Engineer: Which surface of the target does this nanobody cover?

Analyst: It lies across helices and neighboring strands of a KH domain-containing protein from Spiroplasma, a face that mixes charged side chains with hydrophobic ones. Every structure and binding outcome here comes from computation, with nothing measured.

Engineer: The target sequence is MYIKIIEQLIEPILLEDIDQVEIREISKNENEVEVIILAPRAFFKKLIGKNGNIIQALSTLVNLKAEMNNQKVKVTVNELS

The starting nanobody is QVQLQESGGGLVQAGGSLRLSCAASGSISSINDVDWDRQAPGKQRELVATIFGNGSTRYADSVKGRFTISRDNAKNTVYLQMNSLKPEDTAVYYCNADIVTSSGRYRSYWGQGTQVTVSS

Folding the sequences together gives this model.
């Protein structure tokens, strides 16, 4: 399950603020999975990074695991409502 | 708003080549991972190729050695070069891009698709 991987990767970025974040996983088909990070808007800069450098690193790391499962994970960041 | 537009599809004989383009427009700060998917009539959409934000690539086994994904960040465009085309490659091809918007959001967008038809 990719939720746990993403949670572990973002924990050192958010520290105690991780409790304000929700992570969901949706299978689009047998090879494509979306992981949605739901967070307050204030955390987007930390999660996305300058020009997307943080979210790009998260995608790269989770997709090393996903490749073993013949899957591609799309990581997105949406506002927690 | 962000839009993706695929182009470059068409009718080609087996053994031929096509180059697909996926052009992103709108309120874009940067483009991260881009996938090409395809869907043949009566079949599920399947992943064909990915180019990651760092430039690394990954391909489905069915297209390795024949297809090449690349990007031109200055044009916000991703390409799929399809060589040695087979009738089995016939499908609608879609691009799917993860985009940092100018408002600081990170979302995934789909294009409308472009038809590729490979005749024997």
């Amino acid at each position: 399950m990719y939720i746990k991987i993403i949670e572990q990767l973002i924990e050192p970025i958010l520290l105690e603020d991780i409790d304000q974040v929700e992570i969901r996983e949706i299978s689009k088909n047998e090879n494509e999975v979306e992981v949605i990070i739901l967070a307050p808007r204030a955390f987007f800069k930390k999660l996305i990074g300058k020009n997307g450098n943080i979210i790009q690193a998260l995608s790269t790391l989770v997709n090393l695991k996903a490749e073993m499962n013949n899957q591609k994970v799309k990581v997105t960041v949406n506002e927690l409502s | 708003q962000v839009q993706l537009q695929e182009s470059g599809g068409g009718l080609v004989q087996a053994g031929g080549s096509l180059r697909l383009s996926c052009a992103a427009s709108g309120s874009i700060s940067s483009i991260n991972d881009v996938d090409w998917d395809r869907q043949a009539p009566g079949k599920q959409r399947e992943l064909v190729a990915t180019i990651f934000g760092n430039g690394s690539t990954r391909y489905a086994d069915s297209v390795k050695g024949r297809f090449t994904i690349s990007r031109d960040n200055a044009k916000n465009t991703v390409y799929l070069q399809m060589n040695s085309l087979k009738p089995e490659d016939t499908a609608v091809y879609y691009c799917n891009a993860d985009i940092v918007t100018s408002s600081g959001r990170y979302r995934s967008y789909w294009g409308q698709g472009t038809q590729v038809t490979v005749s024997s």

With each chain numbered sequentially, what happens in the first round, R to Y at binder position 105?

Analyst: Predicted binding is improved. In CDR3, R105 forms a salt bridge with target E79 but also lies against the positive R41. Y105 hydrogen bonds to R41 and rests against both it and F44. Removing the repulsion and adding an aromatic contact probably outweigh the lost bridge. This becomes the best design so far.

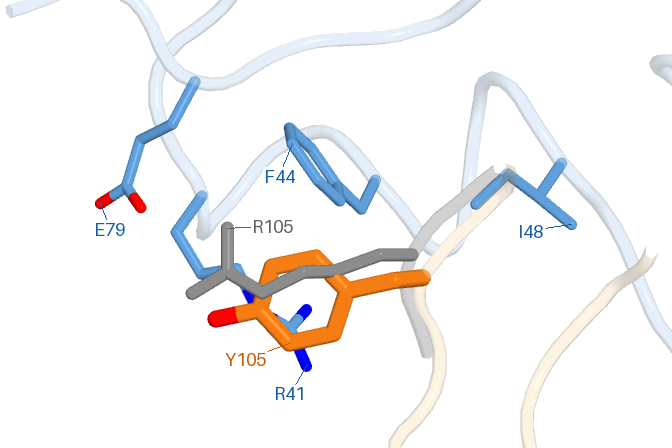
R to Y at binder position 105, with the old side chain gray, the new one orange, and target R41, F44, I48 and E79 blue. Throughout, dashed lines are the polar contacts of just the one model drawn; some don't hold up in repeat predictions, and the text doesn't count them.

Engineer: What about T to S at position 50 with V to A at 100?

Analyst: The pair is computed to be strongly unfavorable. T50 in CDR2 contacts target K72, and V100 in CDR3 contacts I48. Both mutations remove carbon from the interface, but the variant cannot be placed reliably, so neither can be singled out. Both are dropped.

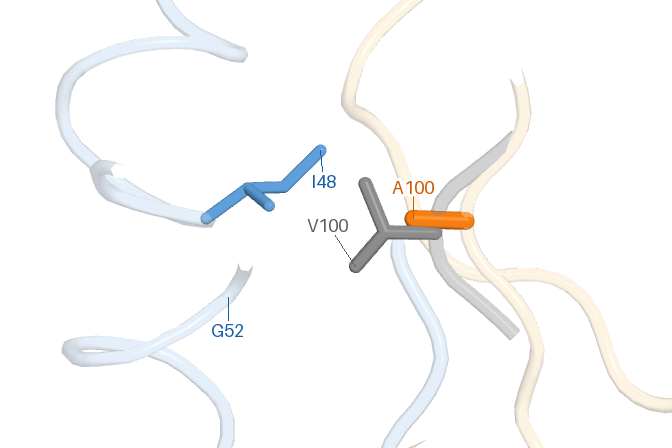
V to A at position 100, overlaid on the earlier design's pose, with target I48 and G52.

Engineer: And Y to F at position 106?

Analyst: That is predicted to bind worse. Y106 in CDR3 nestles against target I48, I55, V75, T76 and V77, and its backbone hydrogen bonds to that of V77. F106 keeps only I48, I55 and T76. Losing the backbone pairing may be the cost, so Y stays.

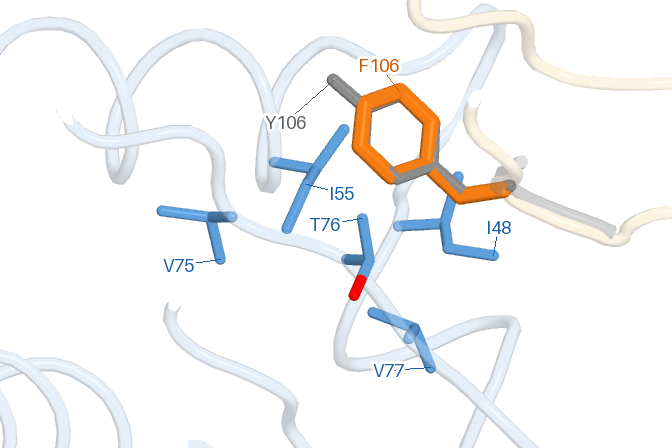
Y to F at position 106, with target I48, I55, V75, T76 and V77.

Engineer: How does D to R at position 35 fare?

Analyst: It ranks far lower. D35 in CDR1 lies against target K72 and forms a salt bridge with K74, though the acidic E32 is also close. Arginine leaves the binding pose uncertain, plausibly because it brings positive charge to the lysines. D35 is retained.

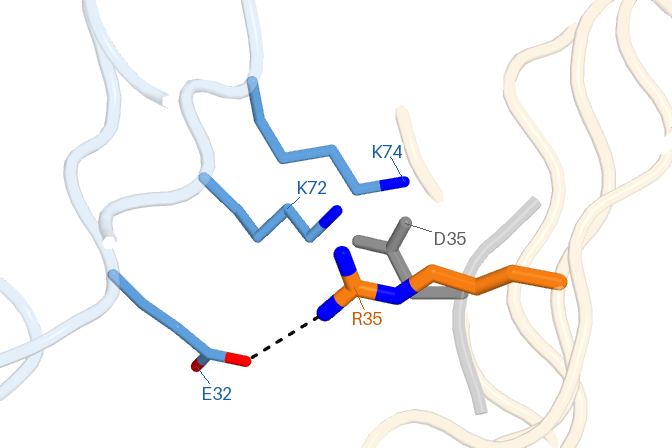
D to R at position 35, with target E32, K72 and K74.

Engineer: Suppose we combine D to F at position 33 and G to D at 53.

Analyst: This is expected to be a much weaker binder. D33 in CDR1 hydrogen bonds to target S59 and pairs with the charge of K72, while G53 in CDR2 grazes Q56. Phenylalanine can make neither polar interaction, and aspartate may crowd the glycine's site. With no dependable pose, the cause stays open, and neither is kept.

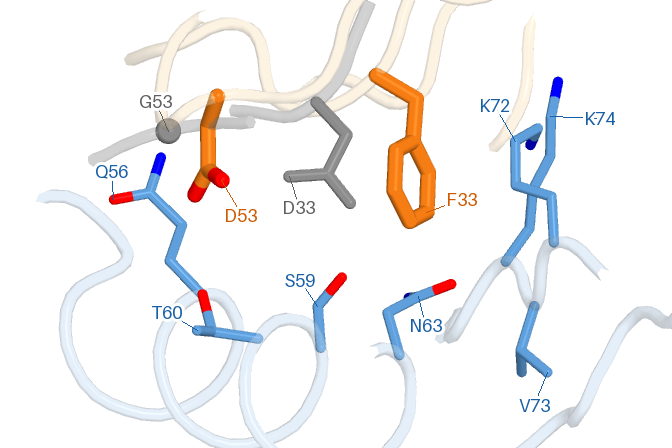
D to F at position 33 and G to D at 53, with target Q56, S59, T60, N63, K72, V73 and K74.

Engineer: What of N to Y at position 54 with S to G at 103?

Analyst: Predicted binding is essentially unchanged. N54 in CDR2 only skims target Q56 and T60, whereas Y54 lies against both and hydrogen bonds to Q56, as binder N32 now does too. G103 in CDR3 preserves the serine's backbone bond to target R41. The extra contacts bring no evident gain, and the pair is set aside.

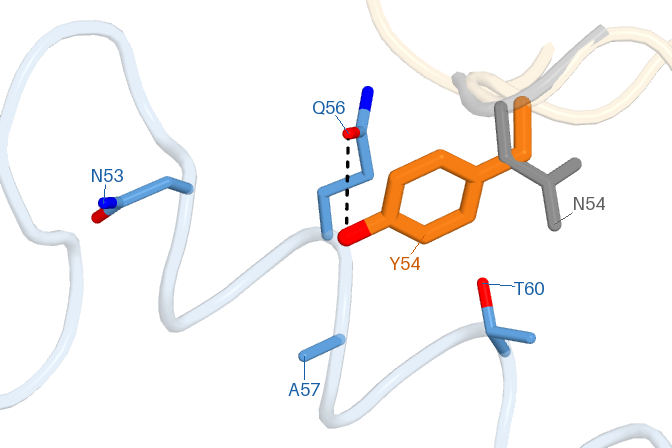
N to Y at position 54, with target N53, Q56, A57 and T60.

Engineer: Next comes S to L at position 29 with T to D at 50.

Analyst: The variant ranks lower. S29 in CDR1 brushes target N51, and L29 finds no consistent partner. D50 makes much less contact with K72 than threonine does, so an opposite charge alone does not secure a salt bridge. Either mutation could be responsible, and neither carries forward.

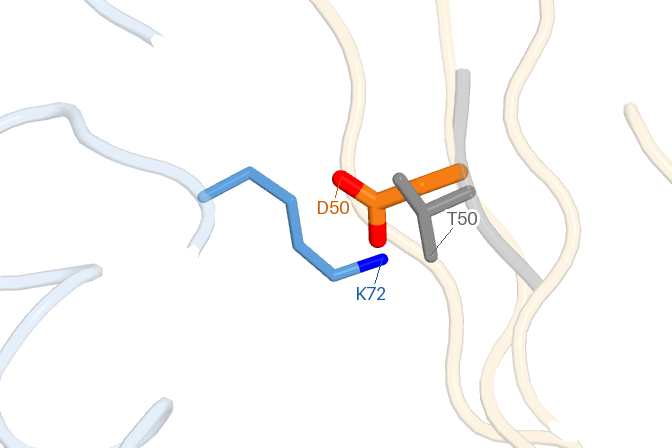
T to D at position 50, with target K72.

Engineer: And S to N at position 29 with D to S at 98?

Analyst: Together they are computed to be favorable. N29 remains peripheral, lightly touching target G52 as well as N51. In CDR3, S98 replaces the aspartate's salt bridge and close contact with K74 by a hydrogen bond, while binder Y105 loses its bond to R41. These contacts don't explain the gain, but both mutations join the best design so far.

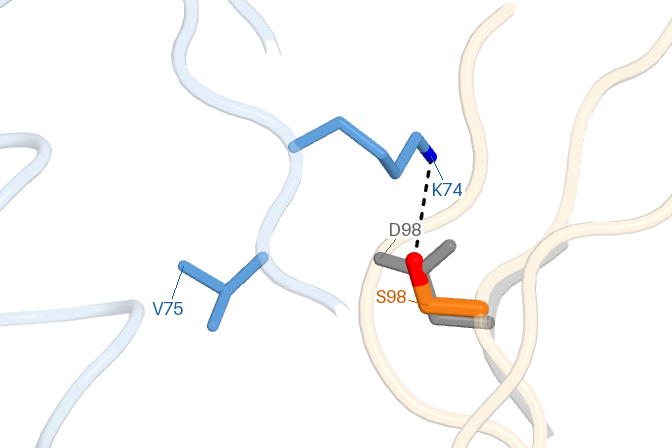
D to S at position 98, with target K74 and V75.

Engineer: What does G to S at position 104 do alongside Y to W at 106?

Analyst: Predicted binding is sharply reduced. S104, like the glycine, only skirts target R41, F44 and I48. W106 keeps most of the tyrosine's hydrophobic contacts and hydrogen bonds to the V75 backbone, but loses the backbone pairing with V77. Binder N29 gains a bond to N51, while V100 loses its close contact with I48, as D33 does with K72. Added bulk at either position may displace CDR3. Both are discarded.

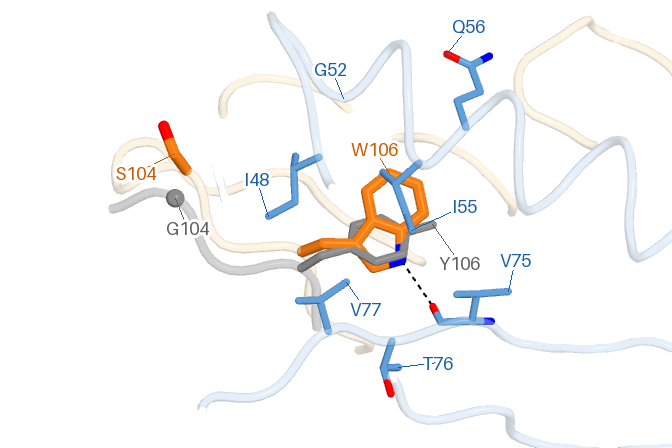
Y to W at position 106 and G to S at 104, with target I48, G52, I55, Q56, V75, T76 and V77.

Engineer: How about N back to S at position 29, with R to F at 58?

Analyst: That is predicted to bind far worse. R58 in CDR2 lies along target E67 and hydrogen bonds to the Q71 backbone. F58 cannot donate that bond and only brushes E67 and N70. S29 gives up a faint contact with G52. The arginine looks like the larger loss, though it is not isolated here. N29 and R58 stay.

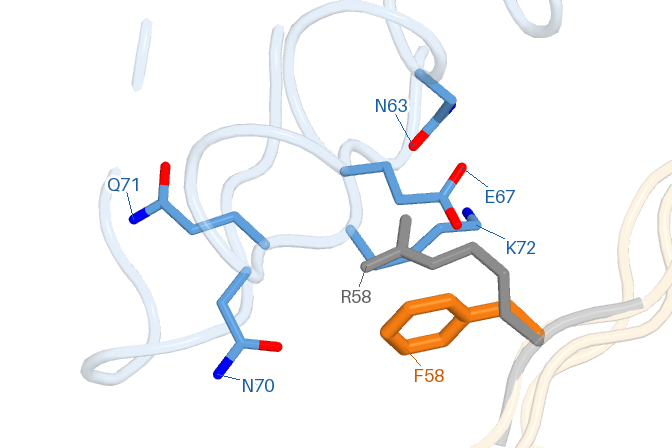
R to F at position 58, with target N63, E67, N70, Q71 and K72.

Engineer: And N to S at position 29 with N to F at 32?

Analyst: The result is expected to be a weaker binder. F32 in CDR1 keeps the asparagine's contact with target Q56 and adds G52. However, S29 has no lasting contact, and binder S30 loses its bond to the N51 backbone. The loop may have shifted through either mutation, and neither is adopted.

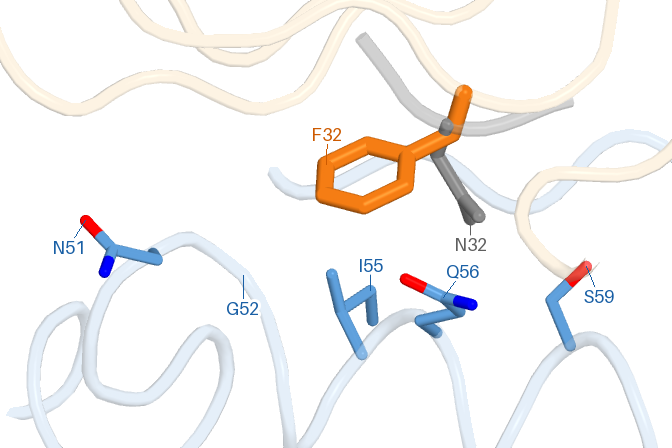
N to F at position 32, with target N51, G52, I55, Q56 and S59.

Engineer: What follows from D to W at position 35 with S to A at 108?

Analyst: The design ranks far lower. In the best design so far, D35 forms salt bridges with both target K72 and K74, while S108 in CDR3 is only marginally in touch with K74 and T76. The variant has no trustworthy pose, but losing the acid to a bulky ring is the likelier cause. Both are left behind.

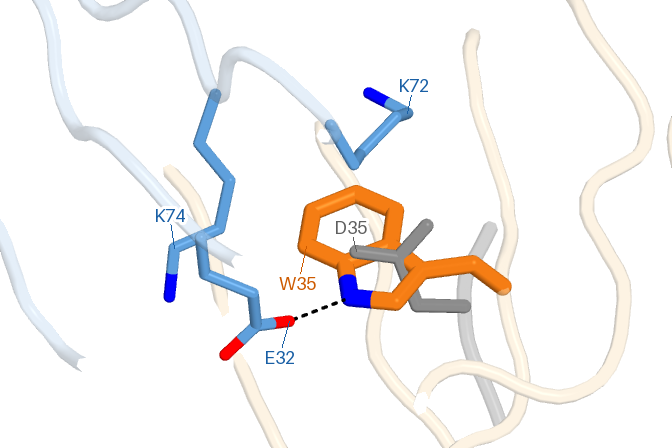
D to W at position 35, with target E32, K72 and K74.

Engineer: And D to H at position 35 alone?

Analyst: It is computed to be highly unfavorable. H35 hydrogen bonds to target E32 and lies against K74, but the salt bridges vanish. Binder Y105 gains a bond to E79, while D33, L47 and N96 lose contacts with K72, E32 and K74, respectively. With the arginine and tryptophan results, this suggests the site needs a compact acid. D35 remains.

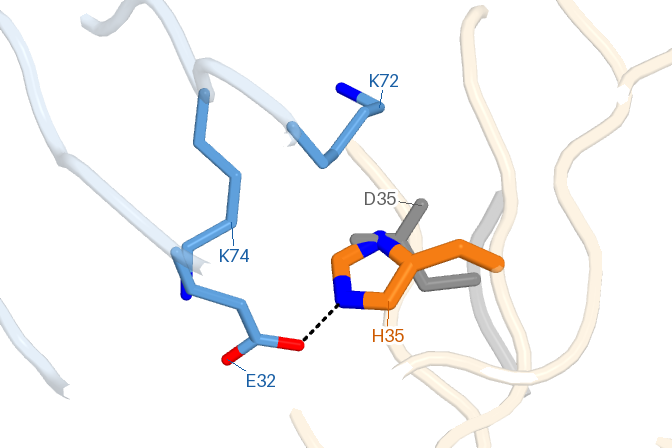
D to H at position 35, with target E32, K72 and K74.

Engineer: What about S to N at position 108?

Analyst: It ranks about the same. Either side chain just reaches target K74 and T76. A hydrogen bond to K74 passes from binder S98 to N96, and Y105 gains one to E79. The position seems peripheral, and S108 stays.

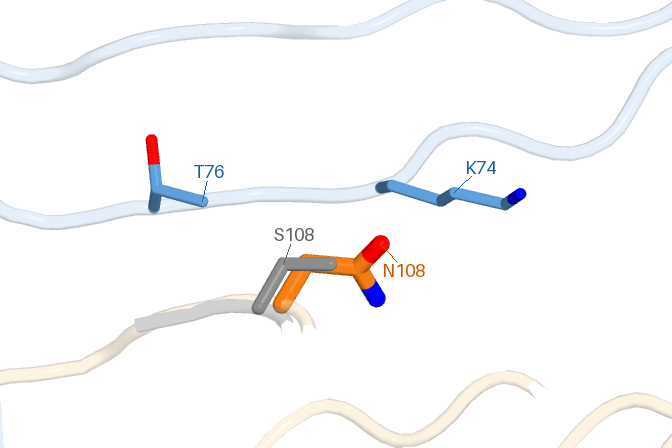
S to N at position 108, with target K74 and T76.

Engineer: How do S to D at position 103 and Y to V at 106 fare together?

Analyst: They are predicted to bind better. D103 keeps the backbone bond to target R41, and its charge may suit that arginine, though no salt bridge appears. V106 gives up V75 but retains I48, I55, T76, V77 and the backbone pairing, consistent with valine's liking for strands. Binder S98 now rests against K74 and bonds to the V75 backbone instead, and Y105 reaches N78. S30 loses its bond to N51, and L47 its contact with E32. The credit cannot be divided, and both enter the best design so far.

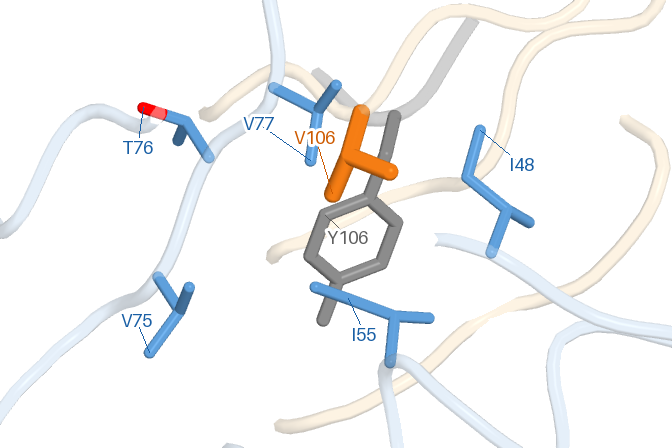
Y to V at position 106, with target I48, I55, V75, T76 and V77.

Engineer: And F to T at position 52 with Y to W at 105?

Analyst: Predicted binding is greatly reduced. F52 in CDR2 lies against target N63 and K72, whereas the smaller T52 only grazes T60. W105 contacts F44, N78 and E79, but loses the tyrosine's contact with R41 and its hydrogen bonds to R41 and E79. Either loss could matter, and neither mutation is kept.

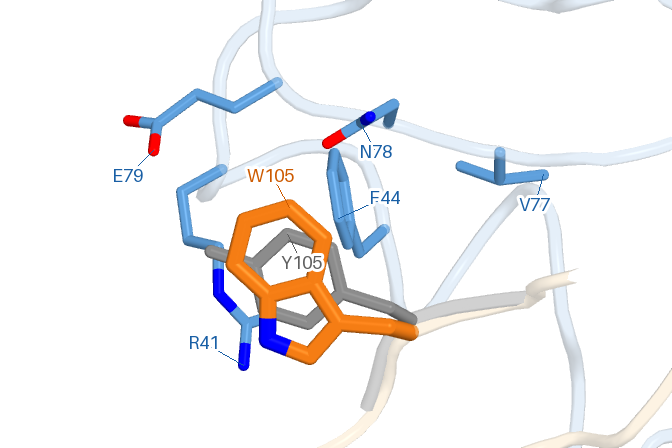
Y to W at position 105, with target R41, F44, V77, N78 and E79.

Engineer: Which design is best overall?

Analyst: The one carrying N29, S98, D103, Y105 and V106. It is expected to be a much stronger binder than the start, and its interface is modelled with confidence.

Its sequence is QVQLQESGGGLVQAGGSLRLSCAASGSINSINDVDWDRQAPGKQRELVATIFGNGSTRYADSVKGRFTISRDNAKNTVYLQMNSLKPEDTAVYYCNASIVTSDGYVRSYWGQGTQVTVSS

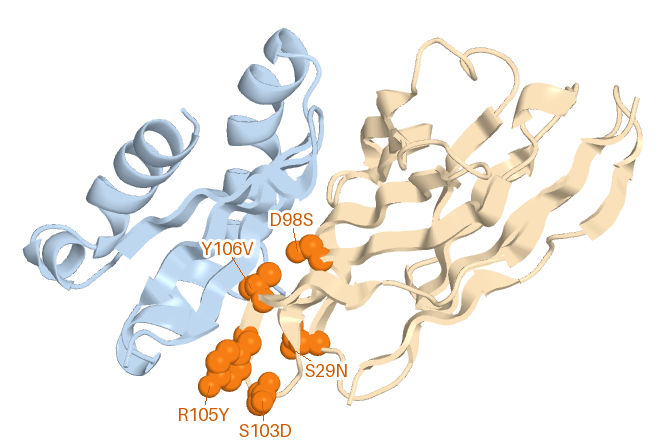
The final complex, with the target pale blue, the binder pale orange, and side chains that differ from the start as orange spheres.

Engineer: So what does this target want from a binder?

Analyst: The predictions favor compact acids at binder positions 33 and 35, facing the target's K72 and K74, with the clearest evidence at 35. They favor tyrosine at 105, beside R41, F44 and E79, and a hydrophobic residue at 106 that meets I48 and I55 while keeping its backbone paired with V77.

With less certainty, since these were only changed in pairs, they favor T50 and aromatic F52 against K72, R58 by E67 and Q71, a small polar residue at 98 near K74, and V100 against I48. They argue against positive charge beside the target's lysines or R41, and against adding aromatic contacts at the expense of salt bridges or backbone pairing.